# Editing a minibinder for an Arabidopsis oxidase-like protein

The target is the Fe2OG dioxygenase domain of a gibberellin 20-oxidase-like protein from Arabidopsis thaliana.

Target sequence: CHGYFRINNYTIPSDQEDDHHNGDEQDLIEGLGMHTDMSCITIVDQDDIGGLQVRTRDGIGLMDINPKDEALVVNVGDLLHAWTNGRLRSSQHRVILKRRGFVGNRFSLAFFWCF

Starting binder: MRRYFYVIFEADEGSDARKFRDEDGDHVVRVREGDDVVILILSSIGDKVHVKIEYDNEVLEFTA

The predicted pose of the binder on its target:
Amino acid sequence: CHGYFRINNYTIPSDQEDDHHNGDEQDLIEGLGMHTDMSCITIVDQDDIGGLQVRTRDGIGLMDINPKDEALVVNVGDLLHAWTNGRLRSSQHRVILKRRGFVGNRFSLAFFWCF
Amino acid sequence: MRRYFYVIFEADEGSDARKFRDEDGDHVVRVREGDDVVILILSSIGDKVHVKIEYDNEVLEFTA
């Protein structure tokens, strides 16, 4: 089993203007829906757009993982969860894009390592 | 250094999960439940990241 890199690119599918915003910042689009990684460890280097969210420990809310220079995000994957007999468990996460004010692409470089 | 690790994981409510820097300055995540201990160690080596995971007298290790 090996590690491999993937370049992720998220764009807003805006072929029409549905769902007028009724509030302040509620116009959000999921670039990548809620999931856990099936890797052992995933190392992510995201750009400065942001949008990575992680489910909080109480299972109810979401926490933003804001980009910072020189910071890497290290996700525990489902394989490590199994290998550690549940002691290190993967967290659900997603990538969102704000429909209003965002034009272009969101990139990240991910390294997935599997046993 | 400039490398910072934002480690995302969960652990059972009854376990003792800690994040700290060890003597070498490496990022450590330790999850303990009784005698059952998992240790995840992250360090920067130049432009690369080294990952070491210890559990049940086994070690997983790689550099990315």

Every structure and binding outcome here is predicted by computation rather than measured.

## Candidate 1

Problem: Does binding rise after V59->L in the binder?

Solution: No, predicted binding stays flat. Valine and leucine alike only graze target W83, so the starting design remains the baseline.

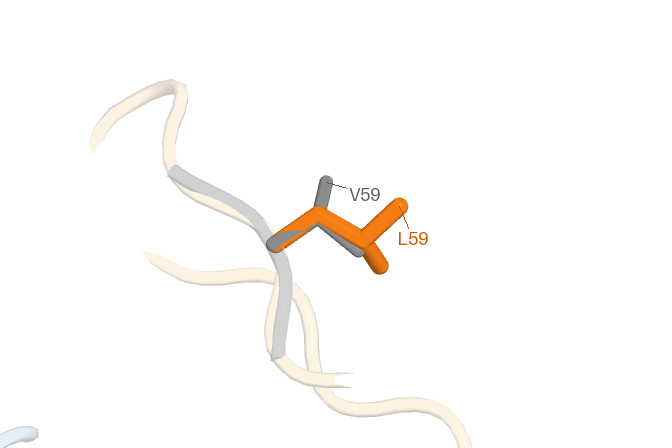
V59->L, with the old side chain gray and the new one orange; target residues, blue in other close-ups, are too distant to appear. Only one of the repeated predictions is pictured each time, with dashes for its possible hydrogen bonds; only those that persist from model to model count as bonds in the text.

## Candidate 2

Problem: Could Y4->A + E10->D + Y55->R give the binder a tighter hold?

Solution: No, the predicted hold is far looser. Binder D10 forms salt bridges with target R57 and R89, but binder D12 loses its bridge to R89. Arginine at 55 also gives up tyrosine's contacts with target T84 and N85. No single edit can be blamed.

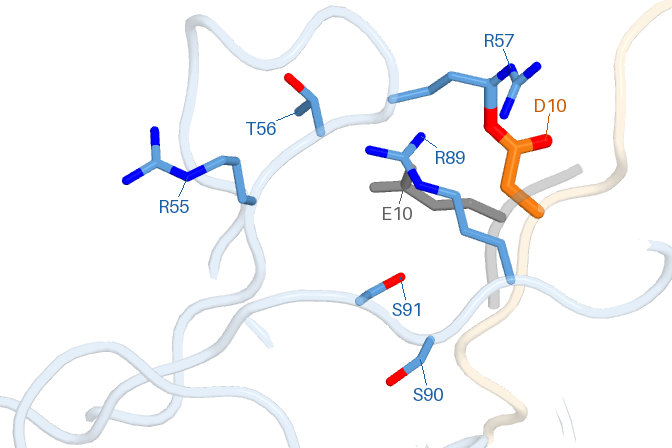
E10->D beside target R57, R89 and S91.

## Candidate 3

Problem: Does R3->H make the association less stable?

Solution: No, modelled stability is about the same. Histidine rests against target L72, which arginine only brushes, to no evident benefit.

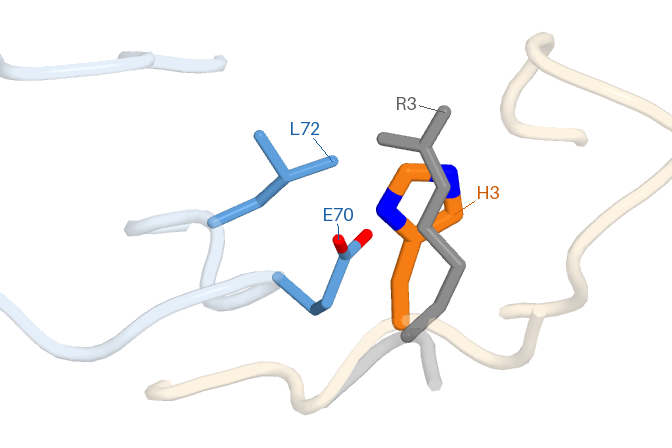
R3->H with target E70 and L72.

## Candidate 4

Problem: Does I8->W compromise recognition of the target?

Solution: Yes, predicted recognition suffers badly. Binder I8 sits in the first strand, whose backbone hydrogen bonds to target V74 and V76. Tryptophan reaches target M63 but loses the V76 bond, suggesting that its bulk disturbs the strand pairing.

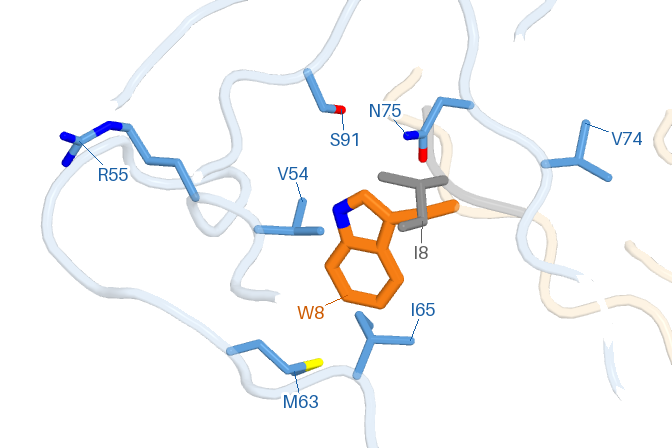
I8->W among target V54, M63, I65 and V74.

## Candidate 5

Problem: Does binding rise after I8->Q?

Solution: No, computed binding stays level. Glutamine keeps the backbone bonds and still lies against target V54, I65 and N75, so this site apparently tolerates a polar side chain.

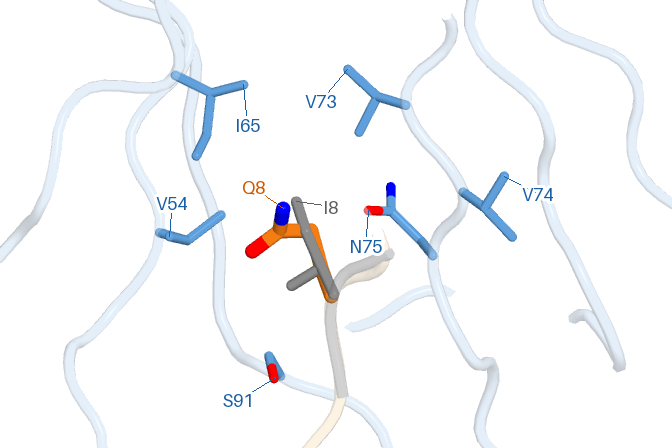
I8->Q near target V54, I65 and N75.

## Candidate 6

Problem: Could F5->L + D12->E + Y55->L tighten the binder's hold?

Solution: No, a much looser hold is predicted. Binder L5 loses target V74, binder E12 lacks the salt bridge to target R89, and binder L55 retains only target W83. Smaller replacements for the aromatic rings may cover too little surface, though the edits are not tested separately.

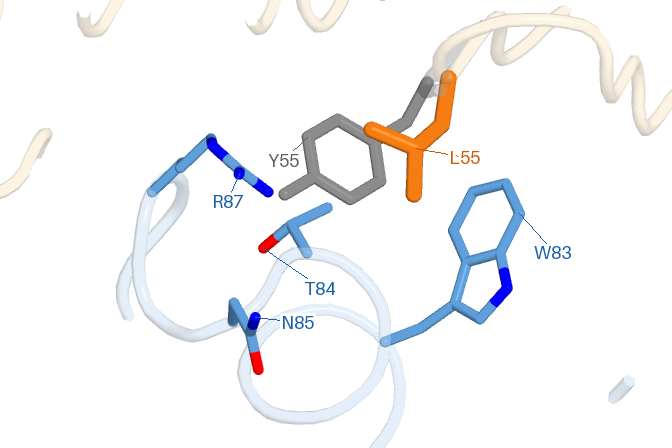
Y55->L with target W83, T84, N85 and R87.

## Candidate 7

Problem: Does R2->K destabilize the association?

Solution: No, predicted stability hardly moves. This loop position keeps its positive charge and only skims target E70 either way.

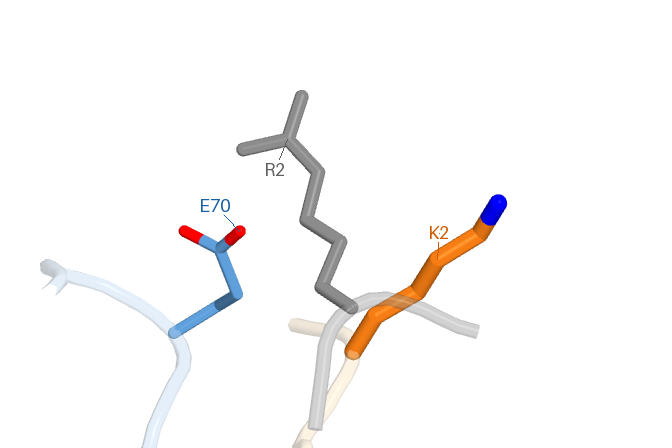
R2->K beside target E70.

## Candidate 8

Problem: Does I8->N compromise recognition?

Solution: No, predicted recognition improves, and this becomes the baseline. Asparagine gives up packing against target I65 and V73, but preserves the backbone pairing and adds a hydrogen bond to target N75. The longer glutamine lacks that bond, so the amide's reach probably matters.

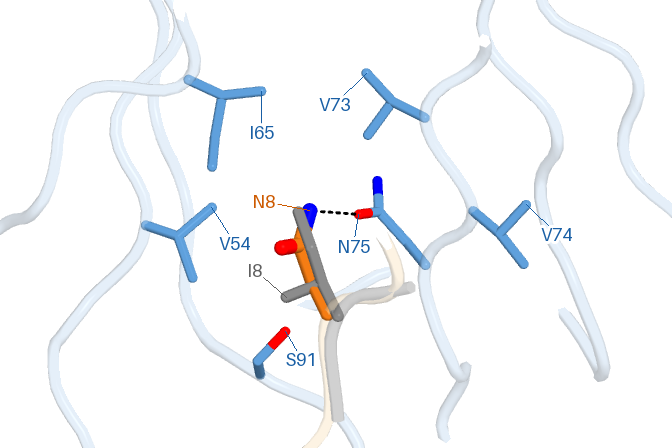
I8->N among target V54, V74, N75 and S91.

## Candidate 9

Problem: With binder N8 in place, does binding rise after F9->M + E10->Q + E58->R?

Solution: No, predicted binding falls. Methionine keeps phenylalanine's partners, target V76 and L88, and arginine adds a hydrogen bond to the backbone of target W83. Glutamine shifts its packing from target R89 and S91 to R57. That shift could contribute, as could removing negative charge near these arginines.

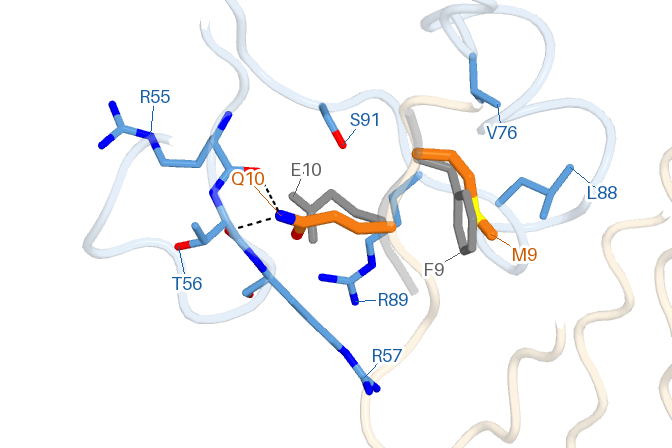
E10->Q + F9->M with target R57, V76, L88 and R89.

## Candidate 10

Problem: Could E10->W give a tighter hold on the target?

Solution: No, the modelled hold loosens. Tryptophan keeps this loop residue's contacts and spreads onto target R55, T56, R57 and G59. Among so many arginines, glutamate's charge may be worth more than the added surface.

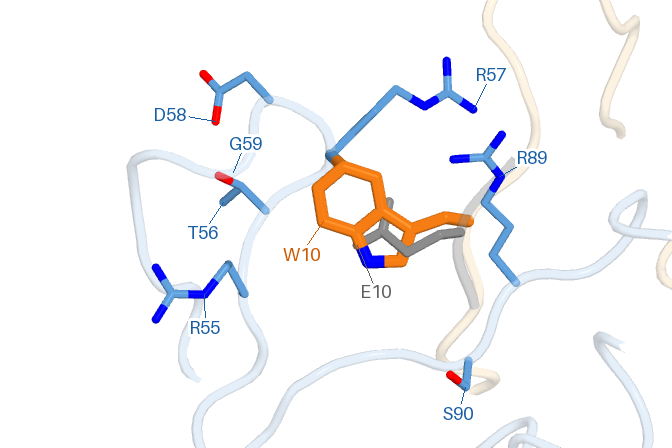
E10->W against target R55, T56, R57 and R89.

## Candidate 11

Problem: Does F5->V + A11->M + A64->E make the association less stable?

Solution: Yes, it is predicted to be far less stable. In the baseline, binder F5 and A64 touch the hydrophobic target residues L72 and F111, respectively, while binder A11 grazes target R87. Losing a ring or adding a charge there could hurt, but the candidate cannot be placed reliably, so this is conjecture.

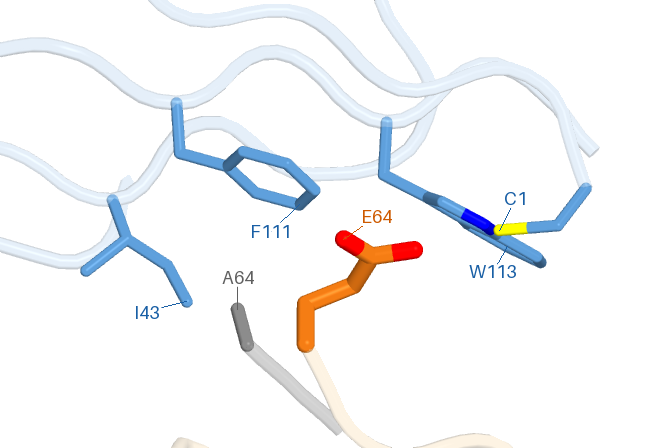
A64->E, overlaid on the baseline's pose, near target I43, F111 and W113.

## Candidate 12

Problem: Does F9->L + E10->Y + Y55->Q compromise recognition?

Solution: Yes, computed recognition is much poorer. Leucine still meets target V76 and L88, but tyrosine at 10 leaves target S91 and glutamine at 55 leaves target N85. Binder N8 also loses its backbone bond to target V76, and binder D12 its salt bridge, so the damage may extend beyond the edited sites.

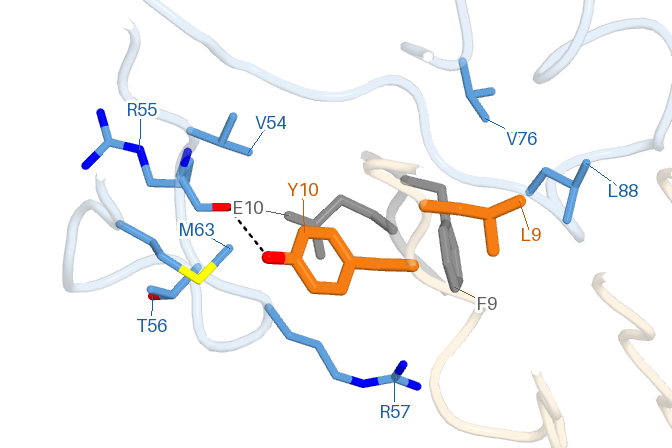
E10->Y + F9->L with target R55, R57, V76 and L88.

## Candidate 13

Problem: Does binding rise after N8->I + D36->S + F62->L?

Solution: No, predicted binding falls sharply. Isoleucine forfeits the hydrogen bond to target N75, serine replaces a salt bridge to target R87 with a hydrogen bond, and leucine no longer reaches target I41 and I43. Each may contribute.

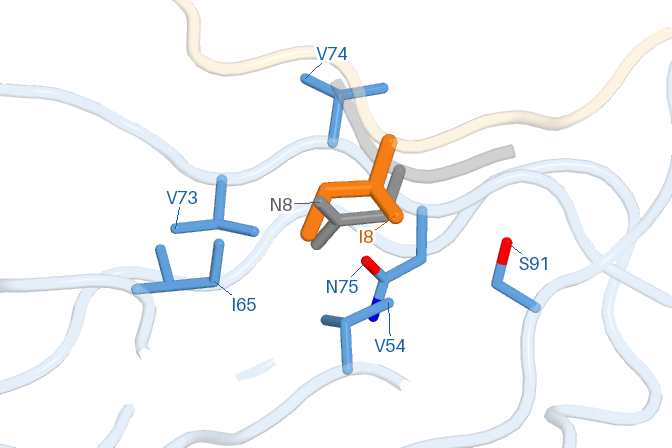
N8->I among target V54, I65, V73 and N75.

## Candidate 14

Problem: Could N8->P tighten the hold?

Solution: No, a looser hold is expected. Proline touches target V54 and V73, but the hydrogen bonds to target V74, N75 and V76 disappear. Its missing backbone NH and rigid ring probably suit strand pairing poorly.

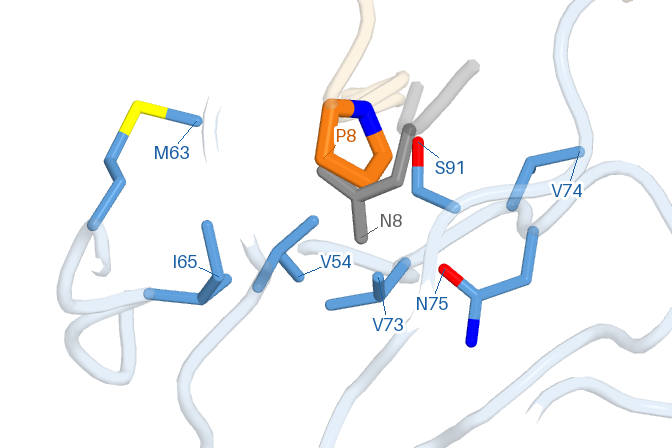
N8->P near target V54, V73, V74 and N75.

## Candidate 15

Problem: Does Y4->K + E33->D + A64->V destabilize the complex?

Solution: No, predicted stability is similar. Lysine keeps the backbone bond to target L72, aspartate keeps the salt bridge to target R87, and valine touches target F5 as well as F111. The essential chemistry seems preserved, and the baseline stands.

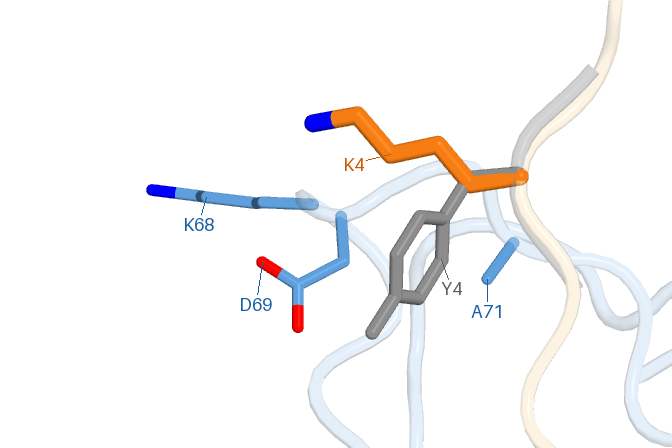
Y4->K beside target K68, D69 and A71.

## Candidate 16

Problem: Does E33->D alone compromise recognition?

Solution: No, modelled recognition is essentially unaffected. The shorter acid still pairs with target R87, suggesting that this strand position tolerates either length.

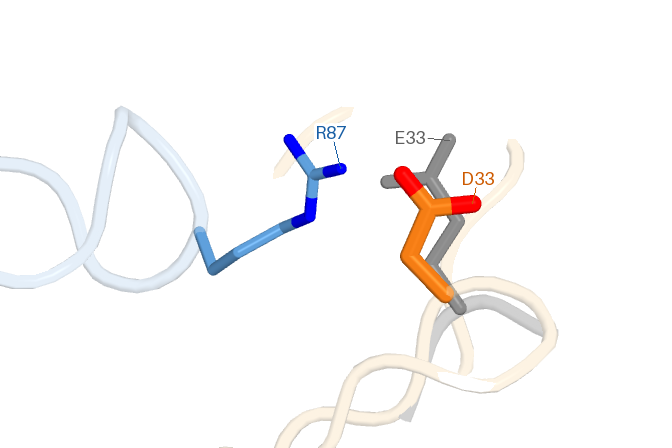
E33->D with target R87.

## Candidate 17

Problem: Does binding rise after N8->A + D36->S + E58->R?

Solution: No, predicted binding drops steeply. The edits remove the amide that bonds to target N75 and an acid that pairs with target R87, and reverse a charge beside target W83. No trustworthy bound arrangement emerges, so contacts cannot settle the cause.

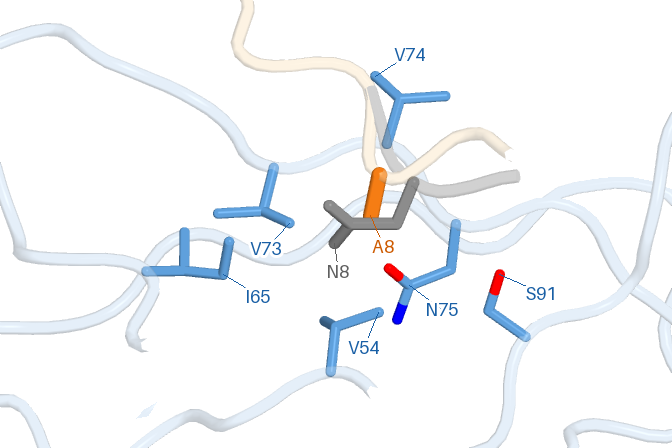
N8->A with target V54, V74, N75 and S91.

## Candidate 18

Problem: Could Y4->K + D12->P + K19->E give the binder a tighter hold?

Solution: Yes, the predicted hold is tighter, and these edits join the baseline. Binder E19, in the second strand, forms a salt bridge with target R57, where lysine had no lasting contact. Binder P12 trades a salt bridge for packing against target R87 and R89, while binder K4 keeps the backbone bond to target L72. The new charge pair is a plausible contributor, but no edit is isolated.

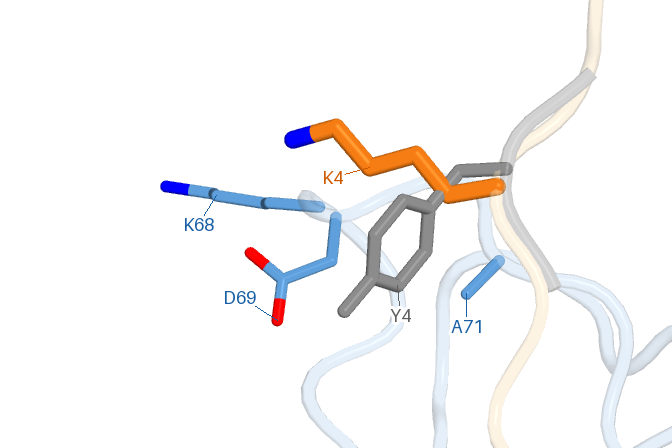
Y4->K near target K68, D69 and A71.

## What this target wants

The best design is candidate 18, carrying Y4->K + I8->N + D12->P + K19->E, and it is predicted to bind far better than the start.

Final binder: MRRKFYVNFEAPEGSDAREFRDEDGDHVVRVREGDDVVILILSSIGDKVHVKIEYDNEVLEFTA

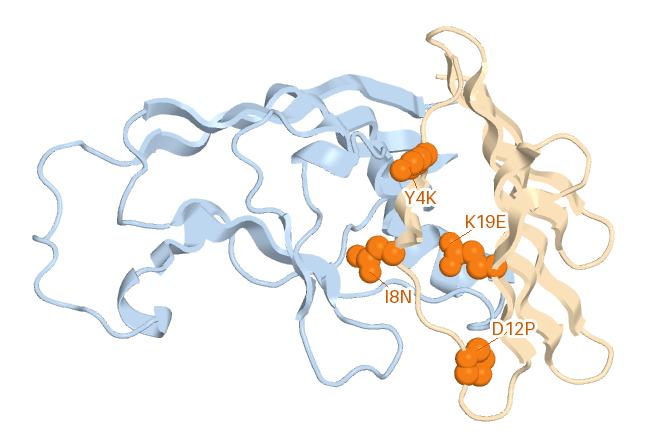
The final complex, with the target pale blue, the binder pale orange and side chains that differ from the start as orange spheres.

The predictions favor a binder whose backbone at positions 4, 6 and 8 pairs with target L72, V74 and V76. Asparagine is the best residue tried at 8, hydrogen bonding in the final model to target N75, S91 and H93. Tryptophan and proline fare poorly there.

They also favor acids facing the target's arginines: binder E19 at target R57, binder D36 and either acid at 33 at target R87, and binder E10 near target R89. Not every salt bridge is needed, since the best design has proline at 12.

Hydrophobic contacts complete the interface. Binder F5 covers target L72 and V74, binder F9 meets target V76 and L88, binder Y55 and L60 lie against target W83, and binder F62 rests on target I41, F111 and W113. Every candidate replacing one of these aromatic binder residues does worse, though always alongside other edits, so the predictions tentatively favor keeping the rings. The substitutions tried at peripheral binder positions 2, 3 and 59 make little predicted difference.